Biochemist: The target is Mycobacterium molybdopterin synthase catalytic subunit 2.

Target sequence: MTSAGTGPDGVTAVYHDAVVRAAIEAAPIDVGRYQQLADNPAAGALVTFVGAVRDHDRGRRVVALEYSAHPIAQAVLGRVAGDVAHAHRGVCGIAAAHRVGRLDVGEVALCVVVAAEHRRQAFGACRALVEAVKRDLPVWKLQVFTDSENEWVGAP

Starting minibinder: MFDEDFKTIRFLVELEGKEISEEDLAEILKKARKIVKAAVGEDYSDYDEEYRIEGNRVYIEFRKR

This is the structural model for those sequences.
Amino acid sequence: MTSAGTGPDGVTAVYHDAVVRAAIEAAPIDVGRYQQLADNPAAGALVTFVGAVRDHDRGRRVVALEYSAHPIAQAVLGRVAGDVAHAHRGVCGIAAAHRVGRLDVGEVALCVVVAAEHRRQAFGACRALVEAVKRDLPVWKLQVFTDSENEWVGAP
Amino acid sequence: MFDEDFKTIRFLVELEGKEISEEDLAEILKKARKIVKAAVGEDYSDYDEEYRIEGNRVYIEFRKR
């Protein structure tokens, strides 16, 4: 397999034919769209991983969460997804996104979809990509208080 | 990457042309747990796991207490 795209610091979101999307999303991530993008007739398995950082059952004061990304983040995501596709024989589709901006309750922060000929490759690539994102993707989380300082907030 | 504090992690695993056996389920859950450990590290023990099976699909949710 060969890497696709312009390569080096030329910045392309895709370095391998199996990587159909690698994006930093400012809008809510549509997981179903990512599943459709990654799916492939050759796939015997499709593994979707979704991580969310806000949960409706917390019931506490309103705390908004915001992600920011270094300008190179999309190139990094494309590169690490390409490396994963190259290292895992039988992977035939990867679609991955990390969200930036302000997230509402239940919104997805990270979505990784891997389609592969067999489940071992799909899980192996999914794990490798999650690890690489955690290690290498230059994003950070910012906690934002949106309520007034003297409302029903339970802060000590 | 900076520390992620996921409150929920969800999986959908689809196996084409496959009935999900008890052995398949056990393997799938074991592999999903490894991914969650990679994602959340030492916080793994703070998550409750649930799953359900629908035909060739396994839905898995890890929710932080």
């Amino acid at each position: 397999m060969t890497s696709a795209g312009t390569g080096p610091d030329g910045v392309t979101a895709v370095y391998h034919d199996a990587v159909v999307r690698a994006a930093i999303e400012a809008a809510p991530i549509d997981v179903g769209r990512y599943q459709q993008l990654a799916d492939n007739p050759a796939a015997g398995a499709l593994v979707t991983f979704v991580g969310a950082v806000r949960d409706h059952d917390r019931g506490r004061r309103v705390v908004a969460l915001e992600y920011s990304a270094h300008p190179i983040a999309q190139a990094v995501l494309g590169r690490v997804a390409g490396d994963v596709a190259h290292a895992h024989r039988g992977v035939c589709g990867i679609a991955a996104a990390h969200r930036v901006g302000r997230l509402d309750v239940g919104e997805v922060a990270l979505c990784v979809v891997v389609a592969a000929e067999h489940r071992r490759q799909a899980f192996g690539a999914c794990r490798a990509l999650v690890e690489a994102v955690k290690r290498d993707l230059p994003v950070w989380k910012l906690q934002v208080f949106t309520d007034s300082e003297n409302e029903w907030v339970g802060a000590p | 990457m900076f520390d992620e504090d996921f409150k929920t992690i969800r999986f959908l695993v689809e196996l084409e042309g496959k009935e999900i056996s008890e052995e398949d389920l056990a393997e799938i859950l074991k592999k999903a747990r490894k991914i969650v450990k990679a994602a959340v590290g030492e916080d793994y023990s703070d998550y409750d796991e649930e799953y359900r099976i629908e035909g060739n699909r396994v839905y898995i949710e890890f929710r932080k207490r």

All structures and binding outcomes here are predictions, with no measurements behind them.

What happens in the first trial, A32H/R63K?

Structural biologist: It is far inferior by the score. In the starting design, our template, Ala32 in the first helix grazes target Phe123, and Arg63 in the third strand forms a salt bridge with target Asp55. The variant cannot be placed reliably, so its contacts offer no explanation.

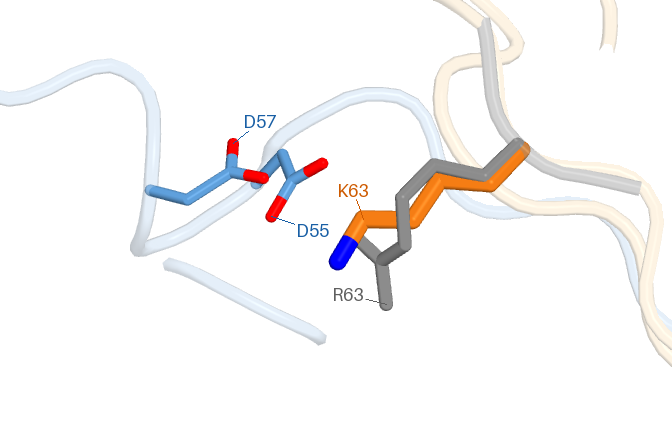
R63K overlaid on the template's pose near target Asp55 and Asp57, with the old side chain gray, the new one orange and target residues blue. Only one of the repeated predictions is pictured each time, with dashes for its possible hydrogen bonds; only those that persist from model to model count as bonds in the text.

Biochemist: What about I9T/V13E/L15V, in the first strand?

Structural biologist: This too is far inferior by the score. Binder Ile9 rests against target Phe49, Val13 against target Val47 and Phe123, and Leu15 against target Ala45 and Arg119. No dependable complex emerges for the variant. A hydroxyl and a charge probably suit this largely hydrophobic surface poorly, though the substitutions cannot be judged separately.

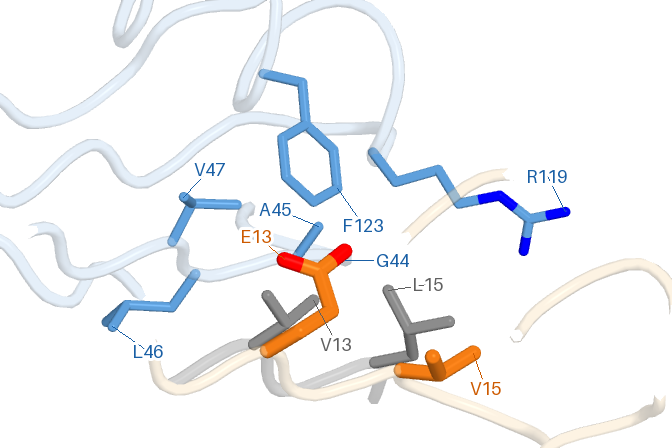
V13E and L15V overlaid on the template's pose near target Ala45, Val47, Arg119 and Phe123.

Biochemist: And R10V/F11Q, in the same strand?

Structural biologist: By the score, it is inferior by a wide margin. The binder shifts: its Arg10 makes a backbone hydrogen bond with target Val50, whereas Val10 pairs with target Leu46 and Thr48. Binder Phe11 lies against target Phe49, but Gln11 only brushes target Gln35 and Thr48. The aromatic contact may help hold the strand in register.

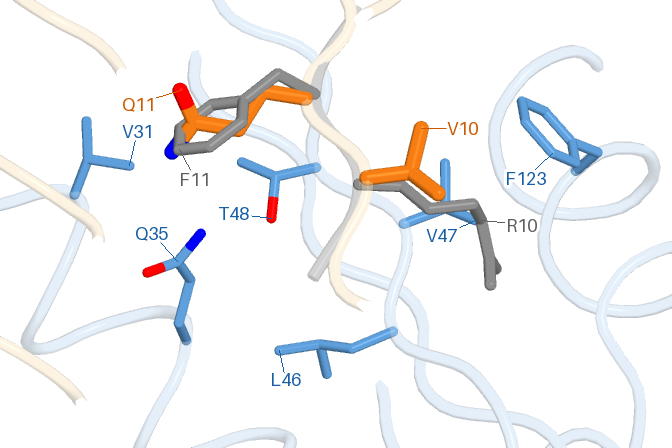
R10V/F11Q near target Gln35, Leu46, Val47, Thr48 and Phe123, with the old binder overlaid on the new pose.

Biochemist: How does F2L/E4P/F6D fare in the N-terminal loop?

Structural biologist: It comes out far inferior by the score. The template's Phe2 touches target Trp140, Glu4 hydrogen-bonds to target Tyr67 and His98, and Phe6 covers target Gly51, Val53 and Leu110. With all three replaced, the binder's placement is uncertain, and no single substitution can be blamed.

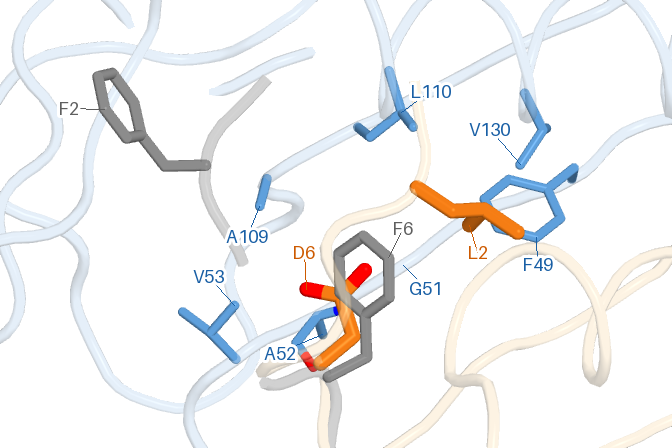
F2L and F6D overlaid on the template's pose near target Phe49, Gly51, Val53 and Leu110.

Biochemist: What does D24H/E27M do in the first helix?

Structural biologist: The result is greatly inferior by the score. Binder Asp24 and Glu27 both form salt bridges with target Arg119. His24 scarcely reaches it, and Met27 has no lasting contact. Losing that charge pairing is a plausible cause, despite new contacts at binder Phe2.

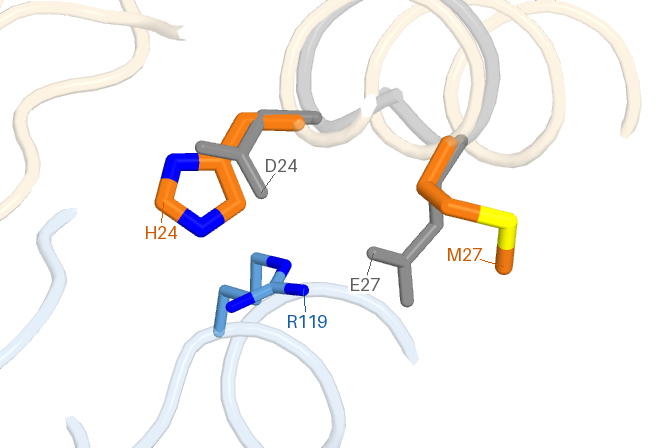
D24H/E27M beside target Arg119.

Biochemist: What comes of F2L/K7I?

Structural biologist: It is superior by the score and becomes the template. In the first strand, binder Lys7 sits near the similarly charged target Arg58. Ile7 removes that charge, keeps the backbone bond to target Ala52 and nestles against Ala52, Val53 and Arg54. Binder position 2 leaves target Trp140 to pair with the backbone of Lys134, and binder Asp5 gains a backbone bond to target Arg54. Less repulsion and added backbone pairing may outweigh the loss of binder Arg63's salt bridge.

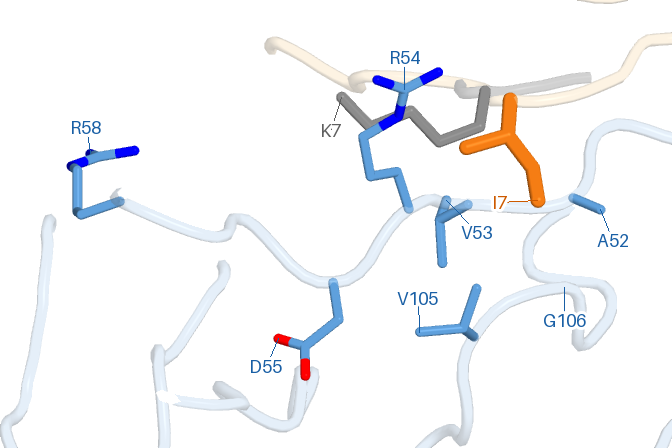
K7I among target Ala52, Val53, Arg54, Asp55 and Arg58.

Biochemist: On that template, how does E4K/K34D do?

Structural biologist: It is far inferior by the score. Binder Glu4 hydrogen-bonds to target His98, while Lys4 finds no stable partner, and the binder's first three residues lose contacts with target Lys134 and Lys141. Helix position 34 only skims target Arg127 either way, so the loop seems the likelier source of trouble.

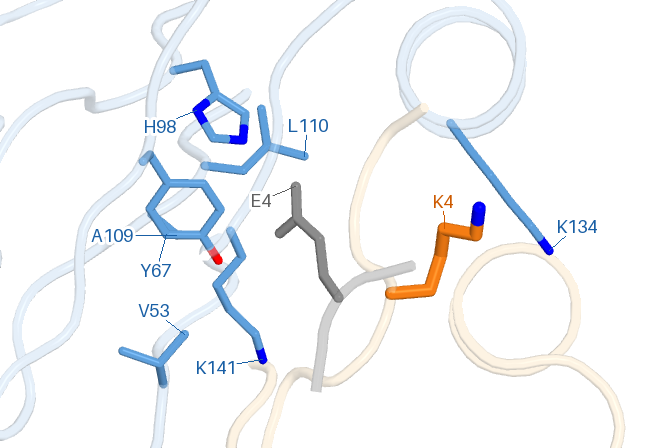
E4K near target Tyr67, His98, Lys134 and Lys141.

Biochemist: And R10H/K18R?

Structural biologist: That pair is inferior by the score. Binder His10 retains the backbone bond to target Val50, and Arg18, in the loop after the strand, still puts a positive charge near target Arg119. These unchanged contacts do not explain the decline.

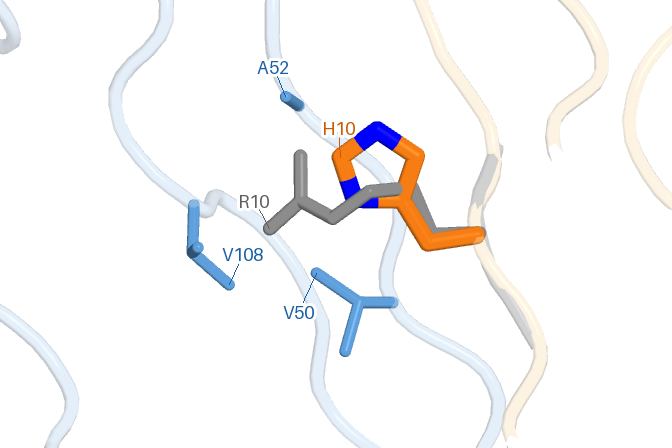
R10H beside target Val50, Ala52 and Val108.

Biochemist: What is the outcome of L2E/F11Y/K64R?

Structural biologist: By the score, it is much inferior. The template's Leu2 lies against target Lys134, Phe11 against target Phe49, and third-strand Lys64 against target Arg54. The variant has no trustworthy docking arrangement. Added polarity at two nonpolar side chains could contribute, but that is only an inference.

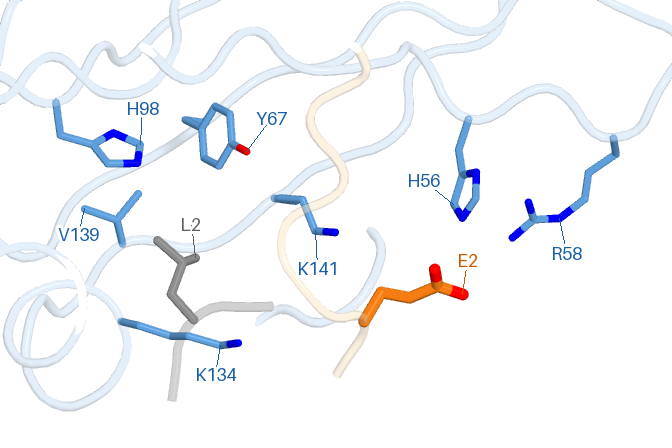
L2E overlaid on the template's pose near target Tyr67, His98, Lys134 and Lys141.

Biochemist: How about K18L/D24S/A32S?

Structural biologist: It proves far inferior by the score. Binder Leu18 removes a like charge near target Arg119, but Ser24 gives up the salt bridge to it. Binder Ser32, like alanine, hardly meets target Phe123. N-terminal contacts with target Lys134 and Lys141 also disappear. This again suggests that binder Asp24 matters, without isolating it.

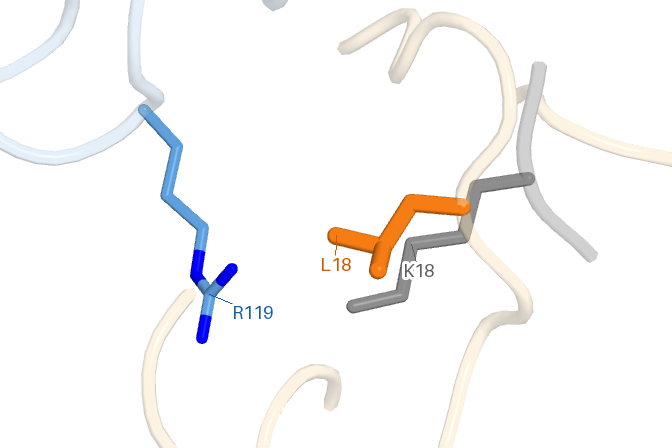
K18L beside target Arg119.

Biochemist: What happens with E4R/F11W/L12M?

Structural biologist: It is inferior by the score, and by a lot. In the template, Glu4 bonds to target His98, Phe11 meets target Phe49, and Leu12 pairs with the backbone of target Thr48. The variant's position is unresolved. Charge reversal in the loop or a larger ring in the strand might be responsible.

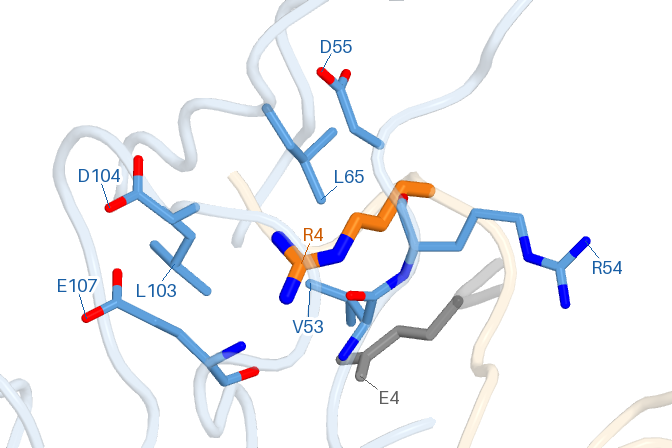
E4R overlaid on the template's pose near target Val53, Arg54, Asp55 and Leu65.

Biochemist: And K31R/S45E, one substitution in each helix?

Structural biologist: This variant is far inferior by the score. Binder Arg31 keeps lysine's contact with target Phe123 but also presses against the positive target Arg120. Binder position 45 has no persistent contact before or after. Repulsion may be the cost, although binder Glu27 gains a salt bridge to that same arginine. Binder Met1 also loses touch with target Lys134.

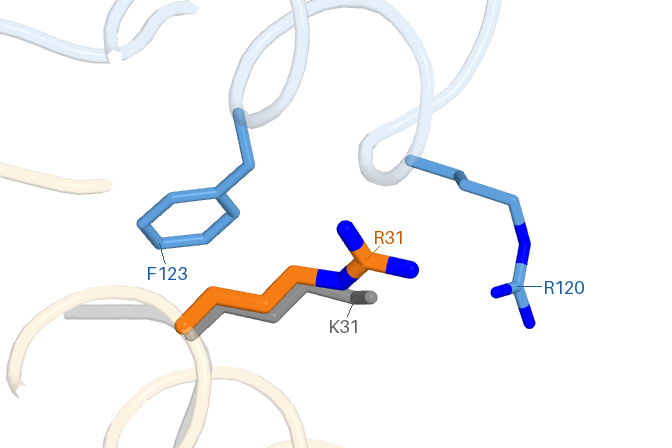
K31R beside target Arg120 and Phe123.

Biochemist: Where does E16D/A32L land?

Structural biologist: It is about level by the score, so the template stays. Binder Asp16 preserves the loop's backbone bond to target Gly44. Binder Leu32 reaches target Phe123 more fully than alanine does, and binder Lys18 is no longer close to target Arg119. There seems to be room for a larger nonpolar residue at 32, with no net gain in this pairing.

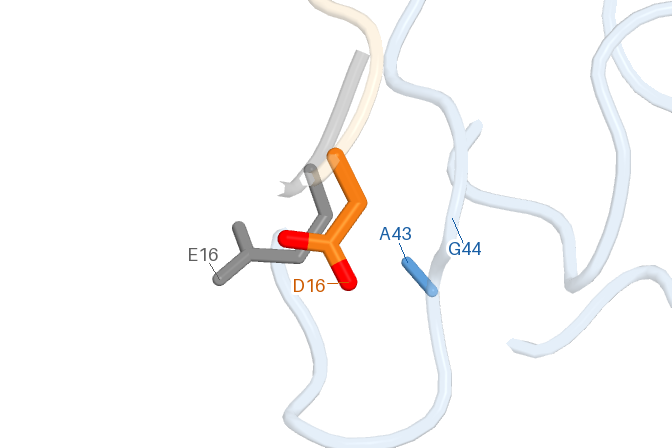
E16D beside target Ala43 and Gly44.

Biochemist: What about R10E/E16L?

Structural biologist: By the score, it is greatly inferior. The binder's backbone changes partners: position 10 goes from target Val50 to Phe145, and position 16 from target Gly44 to Val139. Binder Glu10 also forms a salt bridge with target Arg60. This different arrangement apparently makes a poor replacement for the original strand pairing.

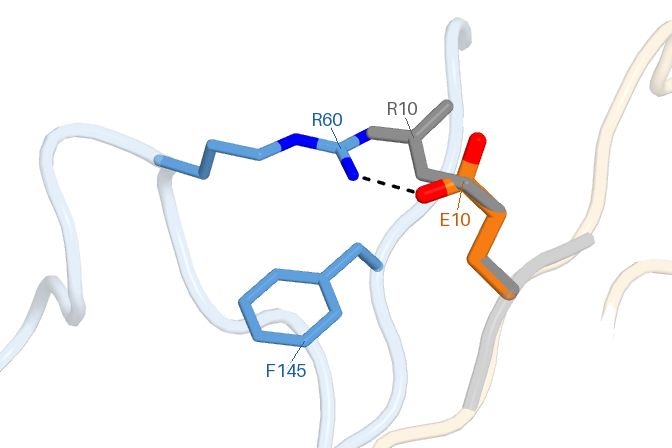
R10E near target Arg60 and Phe145, with the old binder overlaid on the new pose.

Biochemist: How does E4P/R10I/K31E compare?

Structural biologist: It is superior by the score, and all three substitutions enter the template. Binder Pro4 trades the hydrogen bond with target His98 for a backbone-mediated one to Arg54. The loop rearranges: binder Leu2 leaves target Lys134 for Phe49 and Leu110, while binder Met1 gains target Tyr67, His98 and Val133.

Binder Ile10 keeps the backbone bond to target Val50, and its branched side chain generally suits strands. Binder Glu31 still touches target Phe123, and its charge may suit the nearby arginines. The credit cannot be divided among them.

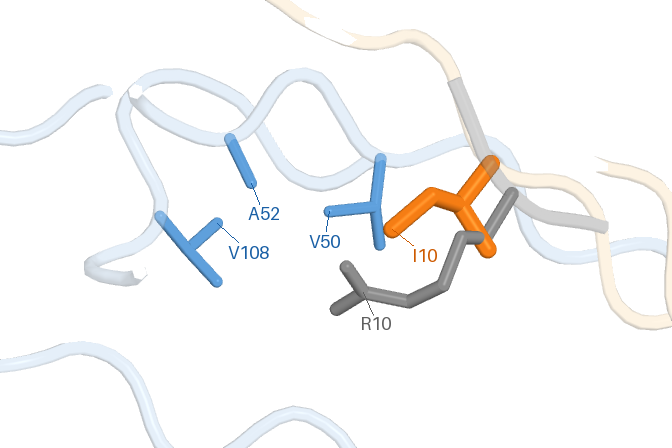
R10I beside target Val50, Ala52 and Val108.

Biochemist: What does F6D/L12V do?

Structural biologist: It is essentially unchanged by the score and is not carried forward. Binder Phe6 touches target Val62 and Leu65. Asp6 keeps the Leu65 contact and the backbone bond to target Arg54, and adds a salt bridge to target Lys141, perhaps offsetting the lost ring. Binder Val12 maintains the backbone pairing with target Thr48.

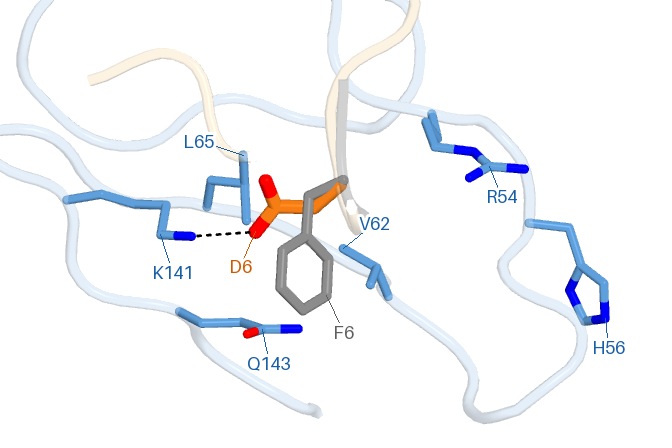
F6D among target Arg54, Val62, Leu65 and Lys141.

Biochemist: Which design is best overall?

Structural biologist: The one carrying F2L/E4P/K7I/R10I/K31E is superior to the start by the score, and its interface is confidently predicted.

Its sequence: MLDPDFITIIFLVELEGKEISEEDLAEILKEARKIVKAAVGEDYSDYDEEYRIEGNRVYIEFRKR

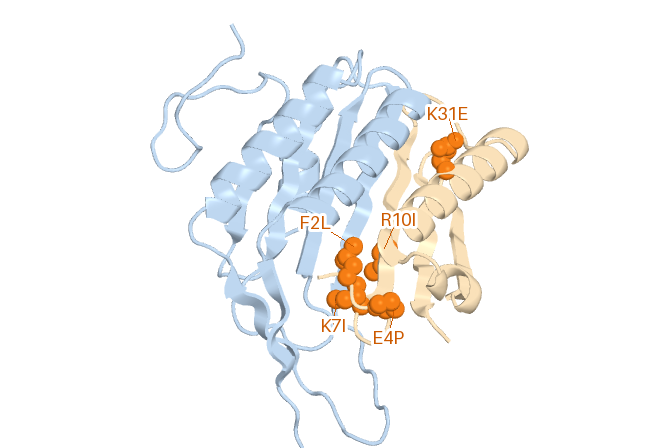
The whole final complex, with the target pale blue, the binder pale orange and side chains that differ from the start as orange spheres.

Biochemist: What does this target want from a binder?

Structural biologist: The predictions favor an extended segment whose backbone, at binder positions 6, 8, 10, 12, 14 and 16, pairs with the target from Arg54 back to Gly44. Between those positions, they favor hydrophobic side chains: Ile7 on target Val53, Ile9 and Phe11 on target Phe49, Val13 on target Val47 and Phe123, and Leu15 on target Ala45. Isoleucine appears at binder position 10 in the best design, whereas variants with valine, histidine or glutamate there are inferior, always alongside another substitution.

In the binder's first helix, they favor acidic residues at 24 and 27 facing target Arg119, with Ile28 and Glu31 against target Phe123 and Ile35 against target Phe49. The N-terminal loop depends on context: F2L, E4P and F6D fare badly together, yet each appears in a superior or level variant once Ile7 is present.

The combined substitutions suggest avoiding polar residues on the strand's hydrophobic face, removal of the acids facing target Arg119, and positive charge at binder position 4 or close to target Arg58 and Arg120.